# Nanobody mutants against Bacteroidales LolA

The target was the outer membrane lipoprotein carrier protein LolA from Bacteroidales.

Target sequence: MKRLYILFITAILLCTALSAQEADIRKVAERYKGINTFTTTVIRTKHHAAVAEDAVTKGKFHFMQPNEAYMTFNEGKDMLIMDNGVFTMINDGQESIAKGVTHKQFEVLLIVLKNLLSSDSDSTDIKEVADMEITKQGNLCALTITPIIPDAKAKRRMMFTSFVLTIDIQSSEFKGLRMNEKGKNYTQYDFSD

Starting nanobody, numbered sequentially along the chain: QVQLVESGGGLVQAGDSLRLSCAASGRVNRALDPGWFRQALGKEREFVAVITRLDGSTYYTDSVKGRFTISRDNAKNTVYLQMNSLKPEDTAVYYCARLRPQDDPDSYDPSSALYWGQGTQVTVSS

Backbone model:
């Protein structure tokens, strides 16, 4: 009886220690529970390694249940749109729909986001679609998402190398999304009220 | 690939009402704001009304405020313009459009449109 309880308590403590970082991230689902629409200010920073100054633009992010989100900048001349699994980009007023490996990379990001917002264990096995790394610095938790692209030709055509979701573990809120590109280029989205 | 088709135009007398419809076929970018413009003979195309995607706010050009109402049916992918108390000055070709979101509601103009319909004629006789 006592030996069995000691082993059981030890196993519980090890499970909770191994999952501490994941427990902080899982609080995101509760924070956004019941929210049907969400709008926030976003600051977009575009960084190109060959350019001395970053391009910084203020815009808005919108989310609407069940499967609609978009960011808009420069009076709608630049947009990133997700609508029911279709990803549309508007660049300098020109619309294009993401296809091929780029579509797959956005789809992986969406799978991860849906998993984080789910209070249920019915999620897709993320390990089959992405390599994931969790790092913490102060109150910020960074979730690095590297989509798994097995086809070597597709991998050479990738627009993105990884995504980084930033969460404030004190508020359990999304604070940022970084889209890393080849050549140490990136686009950073910072969300604020 | 997106086609906007207006219907409901016609010839009416002053004081009458008309309801214009704008049906979309193909994939419509739902992040855009539905709107209506009109063009009278010999004049520039002008803004009439918009309904924003974000919160459903409506904005109208001054000459139609209180007489025209824009609305939408998301299930039918259709946008409406209810035009009441029509005047001869409302005579124009009416175009539905899908507009890039604007921060300032006074910034909706023809350059904001990503997609246009083919237009429907409204003629108001005295």
């Amino acid at each position: 009886m006592k030996r069995l309880y000691i082993l059981f308590i030890t196993a519980i403590l090890l499970c909770t220690a191994l999952s501490a970082q994941e427990a902080d991230i899982r609080k995101v689902a509760e924070r956004y529970k019941g929210i049907n629409t969400f709008t926030t200010t976003v600051i977009r920073t575009k960084h190109h390694a060959a350019v001395a100054e970053d391009a910084v633009t203020k815009g808005k992010f919108h989310f609407m249940q069940p499967n609609e989100a978009y960011m808009t900048f420069n009076e709608g001349k630049d947009m990133l749109i997700m609508d029911n699994g279709v990803f549309t980009m508007i660049n300098d007023g020109q619309e294009s729909i993401a296809k091929g490996v780029t579509h797959k990379q956005f789809e992986v990001l969406l799978i991860v986001l849906k998993n984080l917002l789910s209070s249920d264990s019915d999620s897709t096995d993320i390990k089959e679609v992405a390599d994931m790394e969790i790092t913490k610095q102060g109150n910020l938790c960074a979730l690095t998402i590297t989509p798994i692209i097995p086809d070597a030709k597709a991998k050479r055509r990738m627009m993105f190398t990884s995504f980084v979701l930033t969460i404030d573990i004190q508020s359990s809120e999304f604070k940022g999304l970084r889209m890393n590109e080849k050549g140490k280029n990136y686009t950073q989205y910072d969300f604020s009220d | 690939q997106v086609q906007l088709v207006e219907s409901g135009g016609g010839l009416v007398q002053a004081g009458d009402s008309l309801r214009l419809s704008c049906a979309a076929s193909g994939r419509v970018n739902r992040a855009l704001d539905p709107g209506w413009f009109r063009q009278a003979l010999g004049k520039e195309r002008e803004f009439v009304a918009v309904i924003t995607r974000l919160d459903g706010s409506t904005y109208y050009t001054d000459s139609v405020k209180g007489r025209f109402t824009i609305s939408r049916d998301n299930a039918k992918n259709t946008v409406y313009l209810q035009m009441n108390s029509l005047k001869p000055e409302d005579t124009a070709v009416y175009y539905c459009a899908r507009l890039r979101p604007q921060d300032d509601p006074d910034s909706y103009d023809p350059s904001s449109a990503l997609y246009w319909g083919q237009g429907t004629q409204v003629t108001v006789s005295s």

Every structure and outcome here was computed by a prediction model, and none was measured.

## R27→V + P101→K + L114→R

This mutant scored far below the starting design. Originally, CDR1's R27 lay against target V86, while P101 and L114 in CDR3 rested on target M79 and E95. The model could not place the mutant reliably, and the loss could not be assigned to any one mutation.

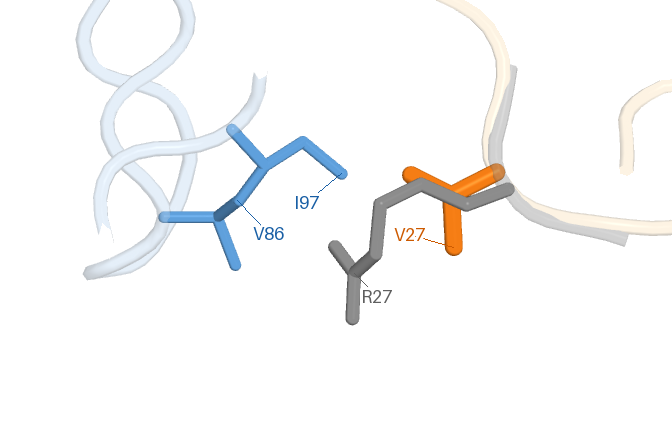
R27→V laid onto the earlier design's pose near target V86 and I97, with the old side chain gray, the new one orange and target residues blue. Here and below, any dashes link polar atoms that lie close in one sampled model; the text follows the consensus of the predictions, so the two can differ.

## Q102→I

Predicted affinity decreased sharply with Q102→I. The glutamine in CDR3 had hydrogen-bonded to the backbone of E75, in a target loop. Isoleucine's side chain cannot make that bond, which may explain why no dependable binding position emerged.

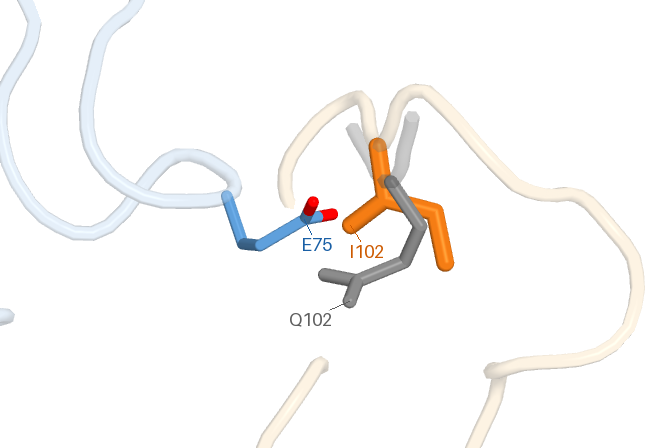
Q102→I beside target E75.

## R30→L + D103→S

The pair came out far behind the starting design in the prediction, with its placement uncertain. CDR1's R30 had formed salt bridges with target E68 and D83, which leucine cannot do. CDR3's D103 had hydrogen-bonded through its backbone to target E75, despite their like charges. Losing the salt bridges was a plausible cause, though it was not tested alone.

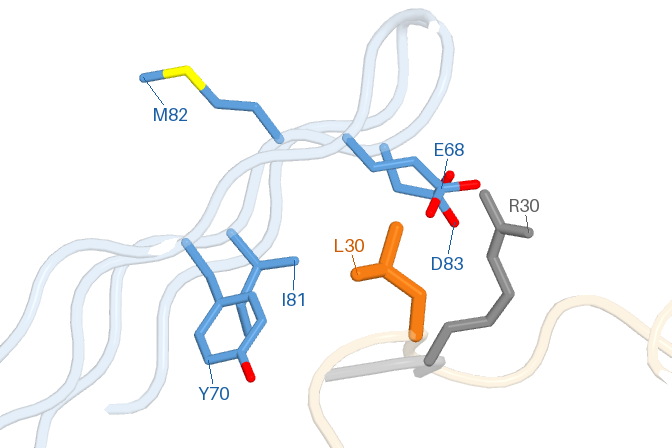
R30→L with target E68, Y70, I81, M82 and D83.

## R100→K + Q102→M

This mutant also scored far below the starting design. R100 in CDR3 had lain against target G76 and K77. Lysine kept the charge but lacked arginine's flat guanidinium group, and methionine gave up Q102's amide for bonding to target E75. Either could have unsettled the modelled complex.

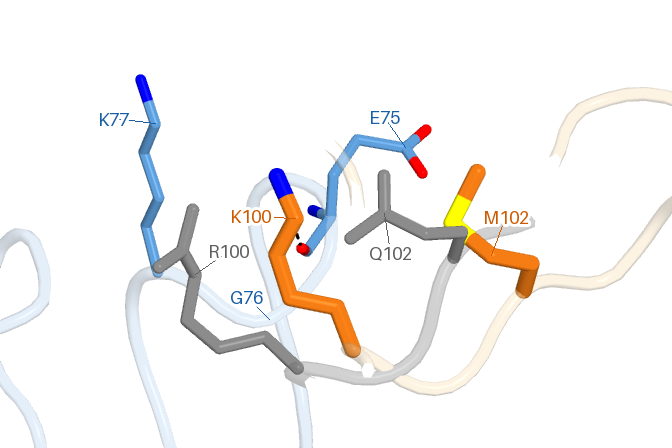
R100→K + Q102→M near target E75, G76 and K77.

## V28→I + L54→M

Predicted affinity increased, and this mutant became the running best. In CDR2, L54 had packed against target T39 and H62; M54 kept both and also reached target K60 and Y70. CDR1's V28 had only grazed target D83, and I28 made no lasting contact. Binder L114 lost its packing against target E95. The longer, flexible methionine may have covered the target's strands better, but the mutations were not separated.

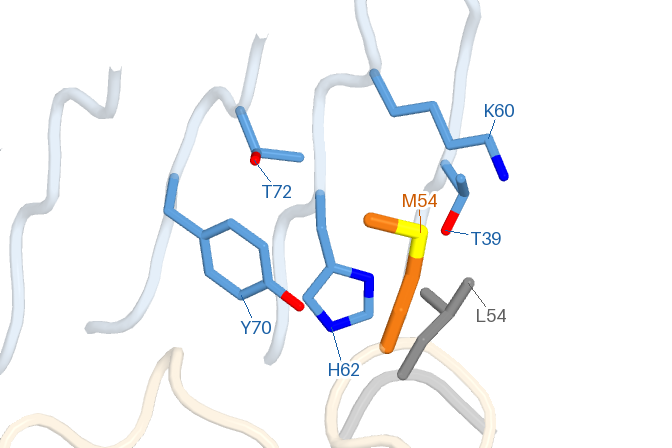
L54→M among target T39, K60, H62, Y70 and T72.

## L114→K

The lysine mutant fell far below the running best, and the model found no trustworthy arrangement for it. L114 had been only marginally in touch with target I90, G93 and E95, so its contacts did not explain the drop. A positive charge near an acidic residue was no guarantee of a gain.

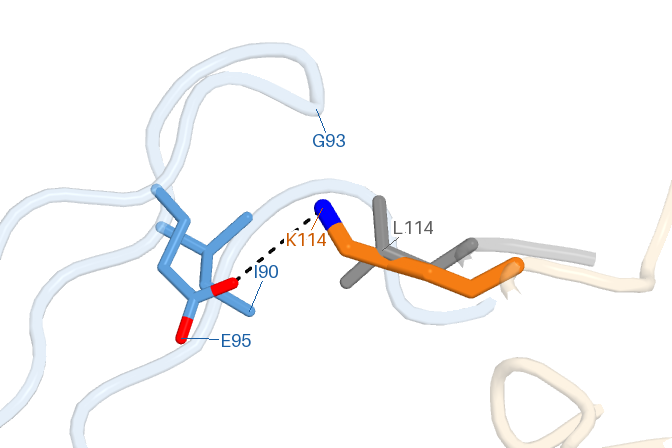
L114→K near target I90, G93 and E95.

## A31→H + Q102→R

Together these mutations greatly decreased predicted affinity and left the docking unresolved. CDR1's small A31 had sat against target Y70 and I81, where a histidine ring might not fit. Q102 both packed on target E75 and bonded to its backbone. Arginine offered a complementary charge, but with a different reach and geometry.

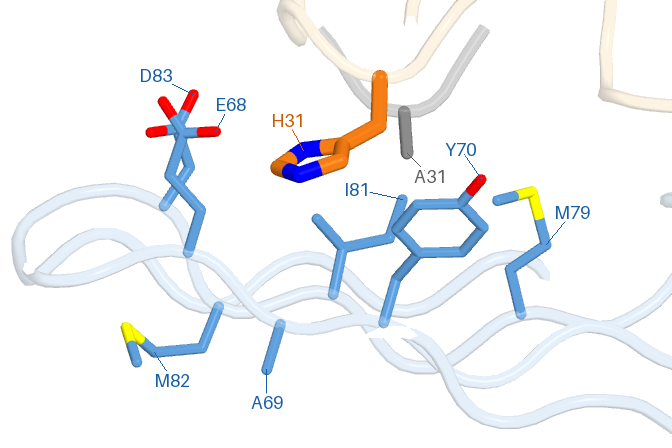
A31→H with target E68, A69, Y70, M79, I81, M82 and D83.

## Q102→I with I28 and M54

On this background, Q102→I came out far behind the running best in the prediction. The glutamine's hydrogen bond and packing at target E75 gave way to a complex the model could not position with confidence. The accepted mutations apparently did not make the amide dispensable.

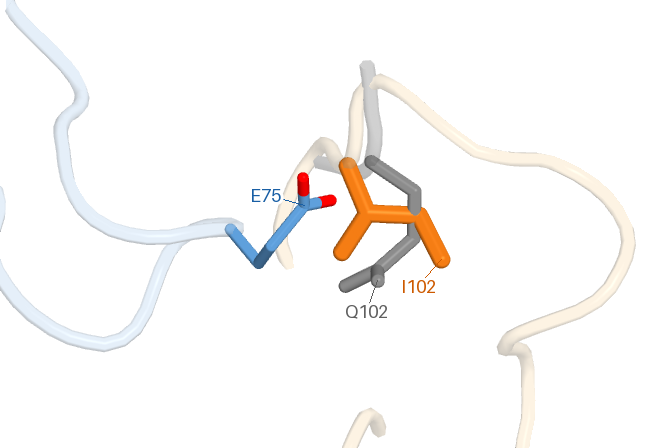
Q102→I next to target E75.

## R27→Y

R27→Y scored above the running best and replaced it. Arginine had packed on target V86; tyrosine kept that contact, and also packed against and hydrogen-bonded to target D83. Elsewhere, binder N29 gained packing on target I81, the R30 backbone bonded to target D83, and binder Y115 settled against target E95. A ring with a hydroxyl seemed to suit this mix of hydrophobic and acidic neighbors.

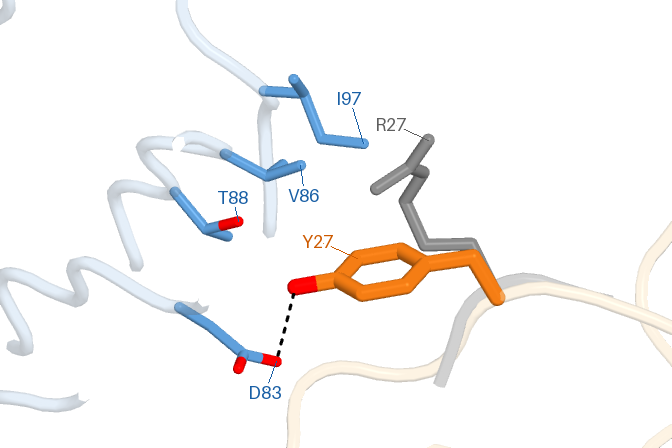
R27→Y with target D83, V86, T88 and I97.

## N29→Y + R100→M + Q102→Y

Predicted affinity fell steeply for this triple mutant, which had no well-defined position on the target. CDR1's N29 had packed on target I81 and hydrogen-bonded to target E95. R100 and Q102 had held the target's E75–K77 stretch. Swapping compact amides for rings while removing a charge may have disrupted both regions.

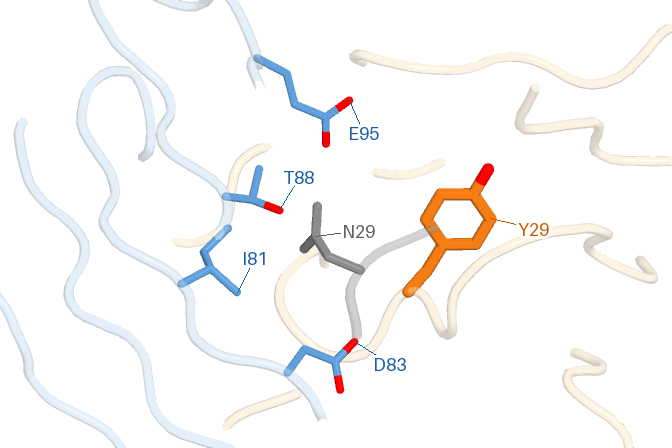
N29→Y laid onto the earlier design's pose near target I81, D83, T88 and E95.

## R30→Y + R100→E + P101→E

This combination scored far below the running best, without a credible docked structure. It removed R30's salt bridges to target E68 and D83. It also put acidic side chains where R100 had met target G76 and K77, and where P101 had packed on target M79 and shared a backbone hydrogen bond with G76. Added negative charge near target E75 may have contributed.

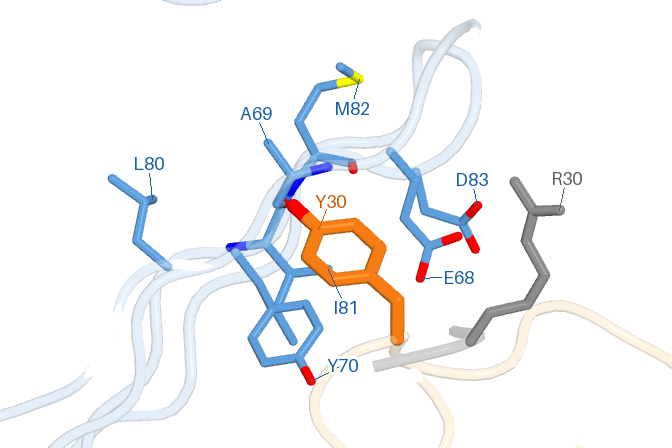
R30→Y laid onto the earlier design's pose with target E68, A69, Y70, L80, I81, M82 and D83.

## M54→W + D103→Y + L114→F

The aromatic substitutions came out far behind in the prediction, and their contacts could not be read reliably. M54 had fitted against target T39, K60, H62 and Y70, with a backbone hydrogen bond to H62. D103 had a salt bridge to target K60 alongside its E75 contacts, while L114 merely brushed target I90 and G93. Crowding or the loss of that bridge could have been responsible.

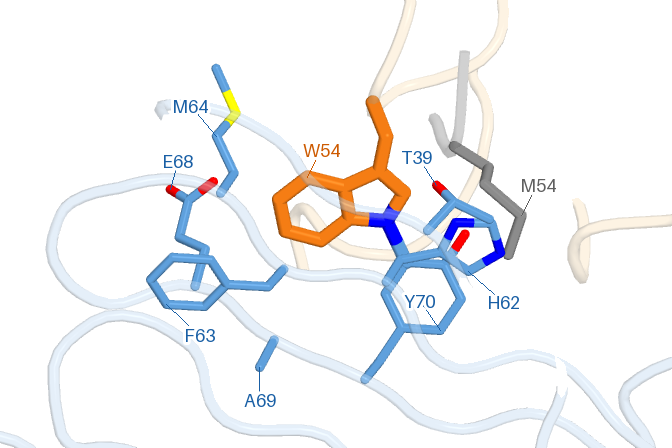
M54→W with target T39, H62, F63, M64, E68, A69 and Y70.

## Q102→I with Y27, I28 and M54

Here Q102→I scored far below the running best. This time the contacts could be read: isoleucine still packed on target E75, but the hydrogen bond to its backbone was gone. Binder N29 also lost its bond to target E95, and M54 lost contact with target T39 and K60. This suggested that glutamine's bond helped position the whole nanobody.

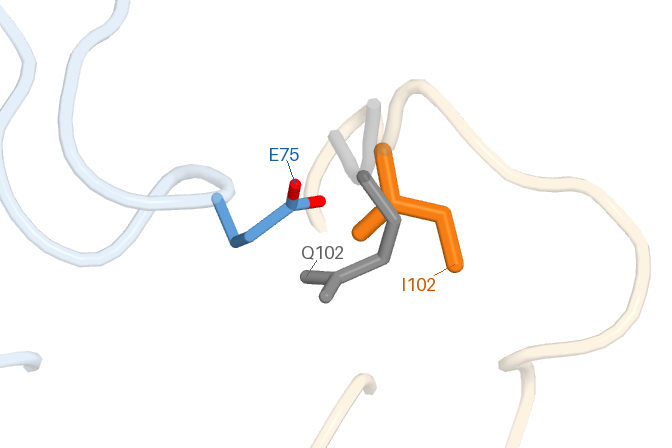
Q102→I at target E75.

## Y27→R + L32→Y + M54→I

Predicted affinity increased, making this mutant the running best. In CDR1, L32 had scarcely reached target I90, whereas Y32 packed against target I81, I90 and E95 and hydrogen-bonded to E95. The restored R27 kept target V86 but gave up tyrosine's contacts with D83. I54 packed on target H62 and M64, dropping methionine's contacts with T39, K60 and Y70 and the backbone bond to H62.

Binder N29 switched its hydrogen bond from target E95 to T88, and R30 gained one to the backbone of target P66. R100 reached target I90, while D103 stopped packing on target E75. Y32 plausibly drove the gain by filling an underused patch, but it was never tested alone.

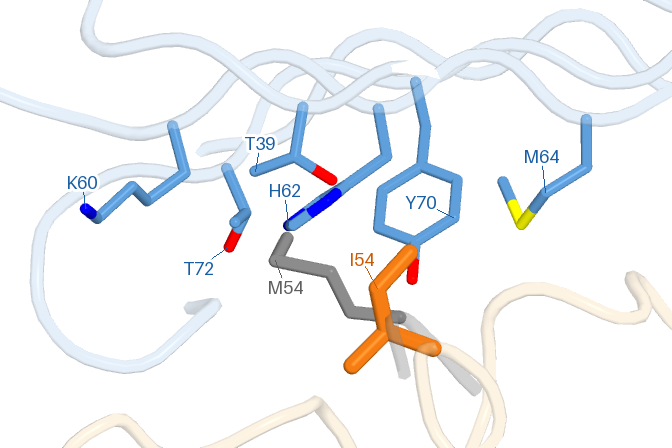
M54→I among target T39, K60, H62, M64, Y70 and T72.

## D103→T + Y115→F

This pair came out behind the running best in the prediction and was not kept. T103 retained the backbone hydrogen bond to target E75, removed the like-charge pairing and added a side-chain bond. In CDR3, however, Y115 had hydrogen-bonded to and packed against target E95, which F115 hardly reached. Losing the hydroxyl may have outweighed any benefit from threonine.

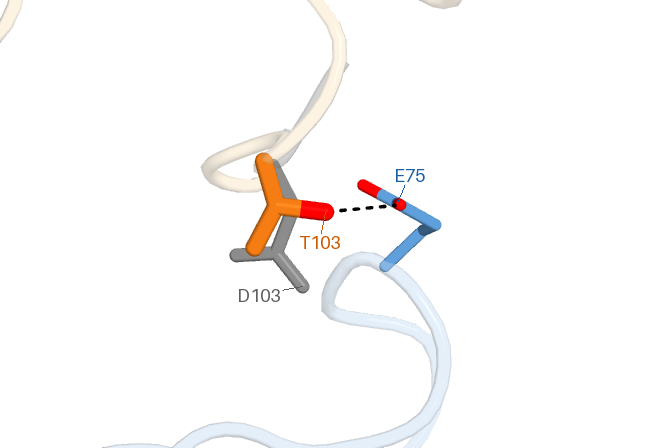
D103→T beside target E75.

## The resulting design

The best design overall carried V28→I + L32→Y + L54→I relative to the start. It scored far above the starting nanobody, with a confidently predicted interface.

Final sequence: QVQLVESGGGLVQAGDSLRLSCAASGRINRAYDPGWFRQALGKEREFVAVITRIDGSTYYTDSVKGRFTISRDNAKNTVYLQMNSLKPEDTAVYYCARLRPQDDPDSYDPSSALYWGQGTQVTVSS

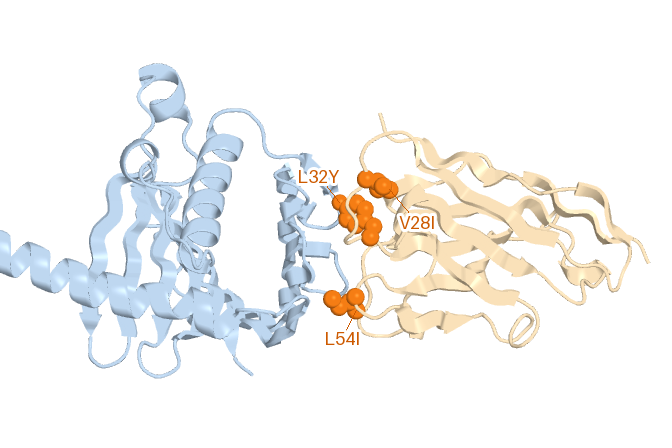
The whole final complex, with the target pale blue, the binder pale orange and side chains that differ from the start as orange spheres.

## What the predictions favored

The predictions favored polar anchors around hydrophobic packing. The clearest requirement was glutamine at binder position 102, bonding to the backbone of target E75; isoleucine there scored far lower on every background tested. The best design also used R30 and R53 against target E68, with R30 bridging to D83 as well, and Y32 and Y115 to hydrogen-bond to target E95.

Packing came from small A31 on target Y70 and I81, Y32 on target I81 and I90, P101 on target M79, and R100 along target G76, K77 and I90. Position 54 accommodated leucine, methionine or isoleucine near target H62. Position 27 accepted arginine or tyrosine against target V86, with tyrosine ahead when compared alone.

The predictions argued against replacing Q102 or putting lysine at 114. On weaker evidence from combined mutations, they also disfavored removing R30, R100 or the Y115 hydroxyl, adding acids at 100 and 101, and placing bulky rings at 29, 31, 54 or 103.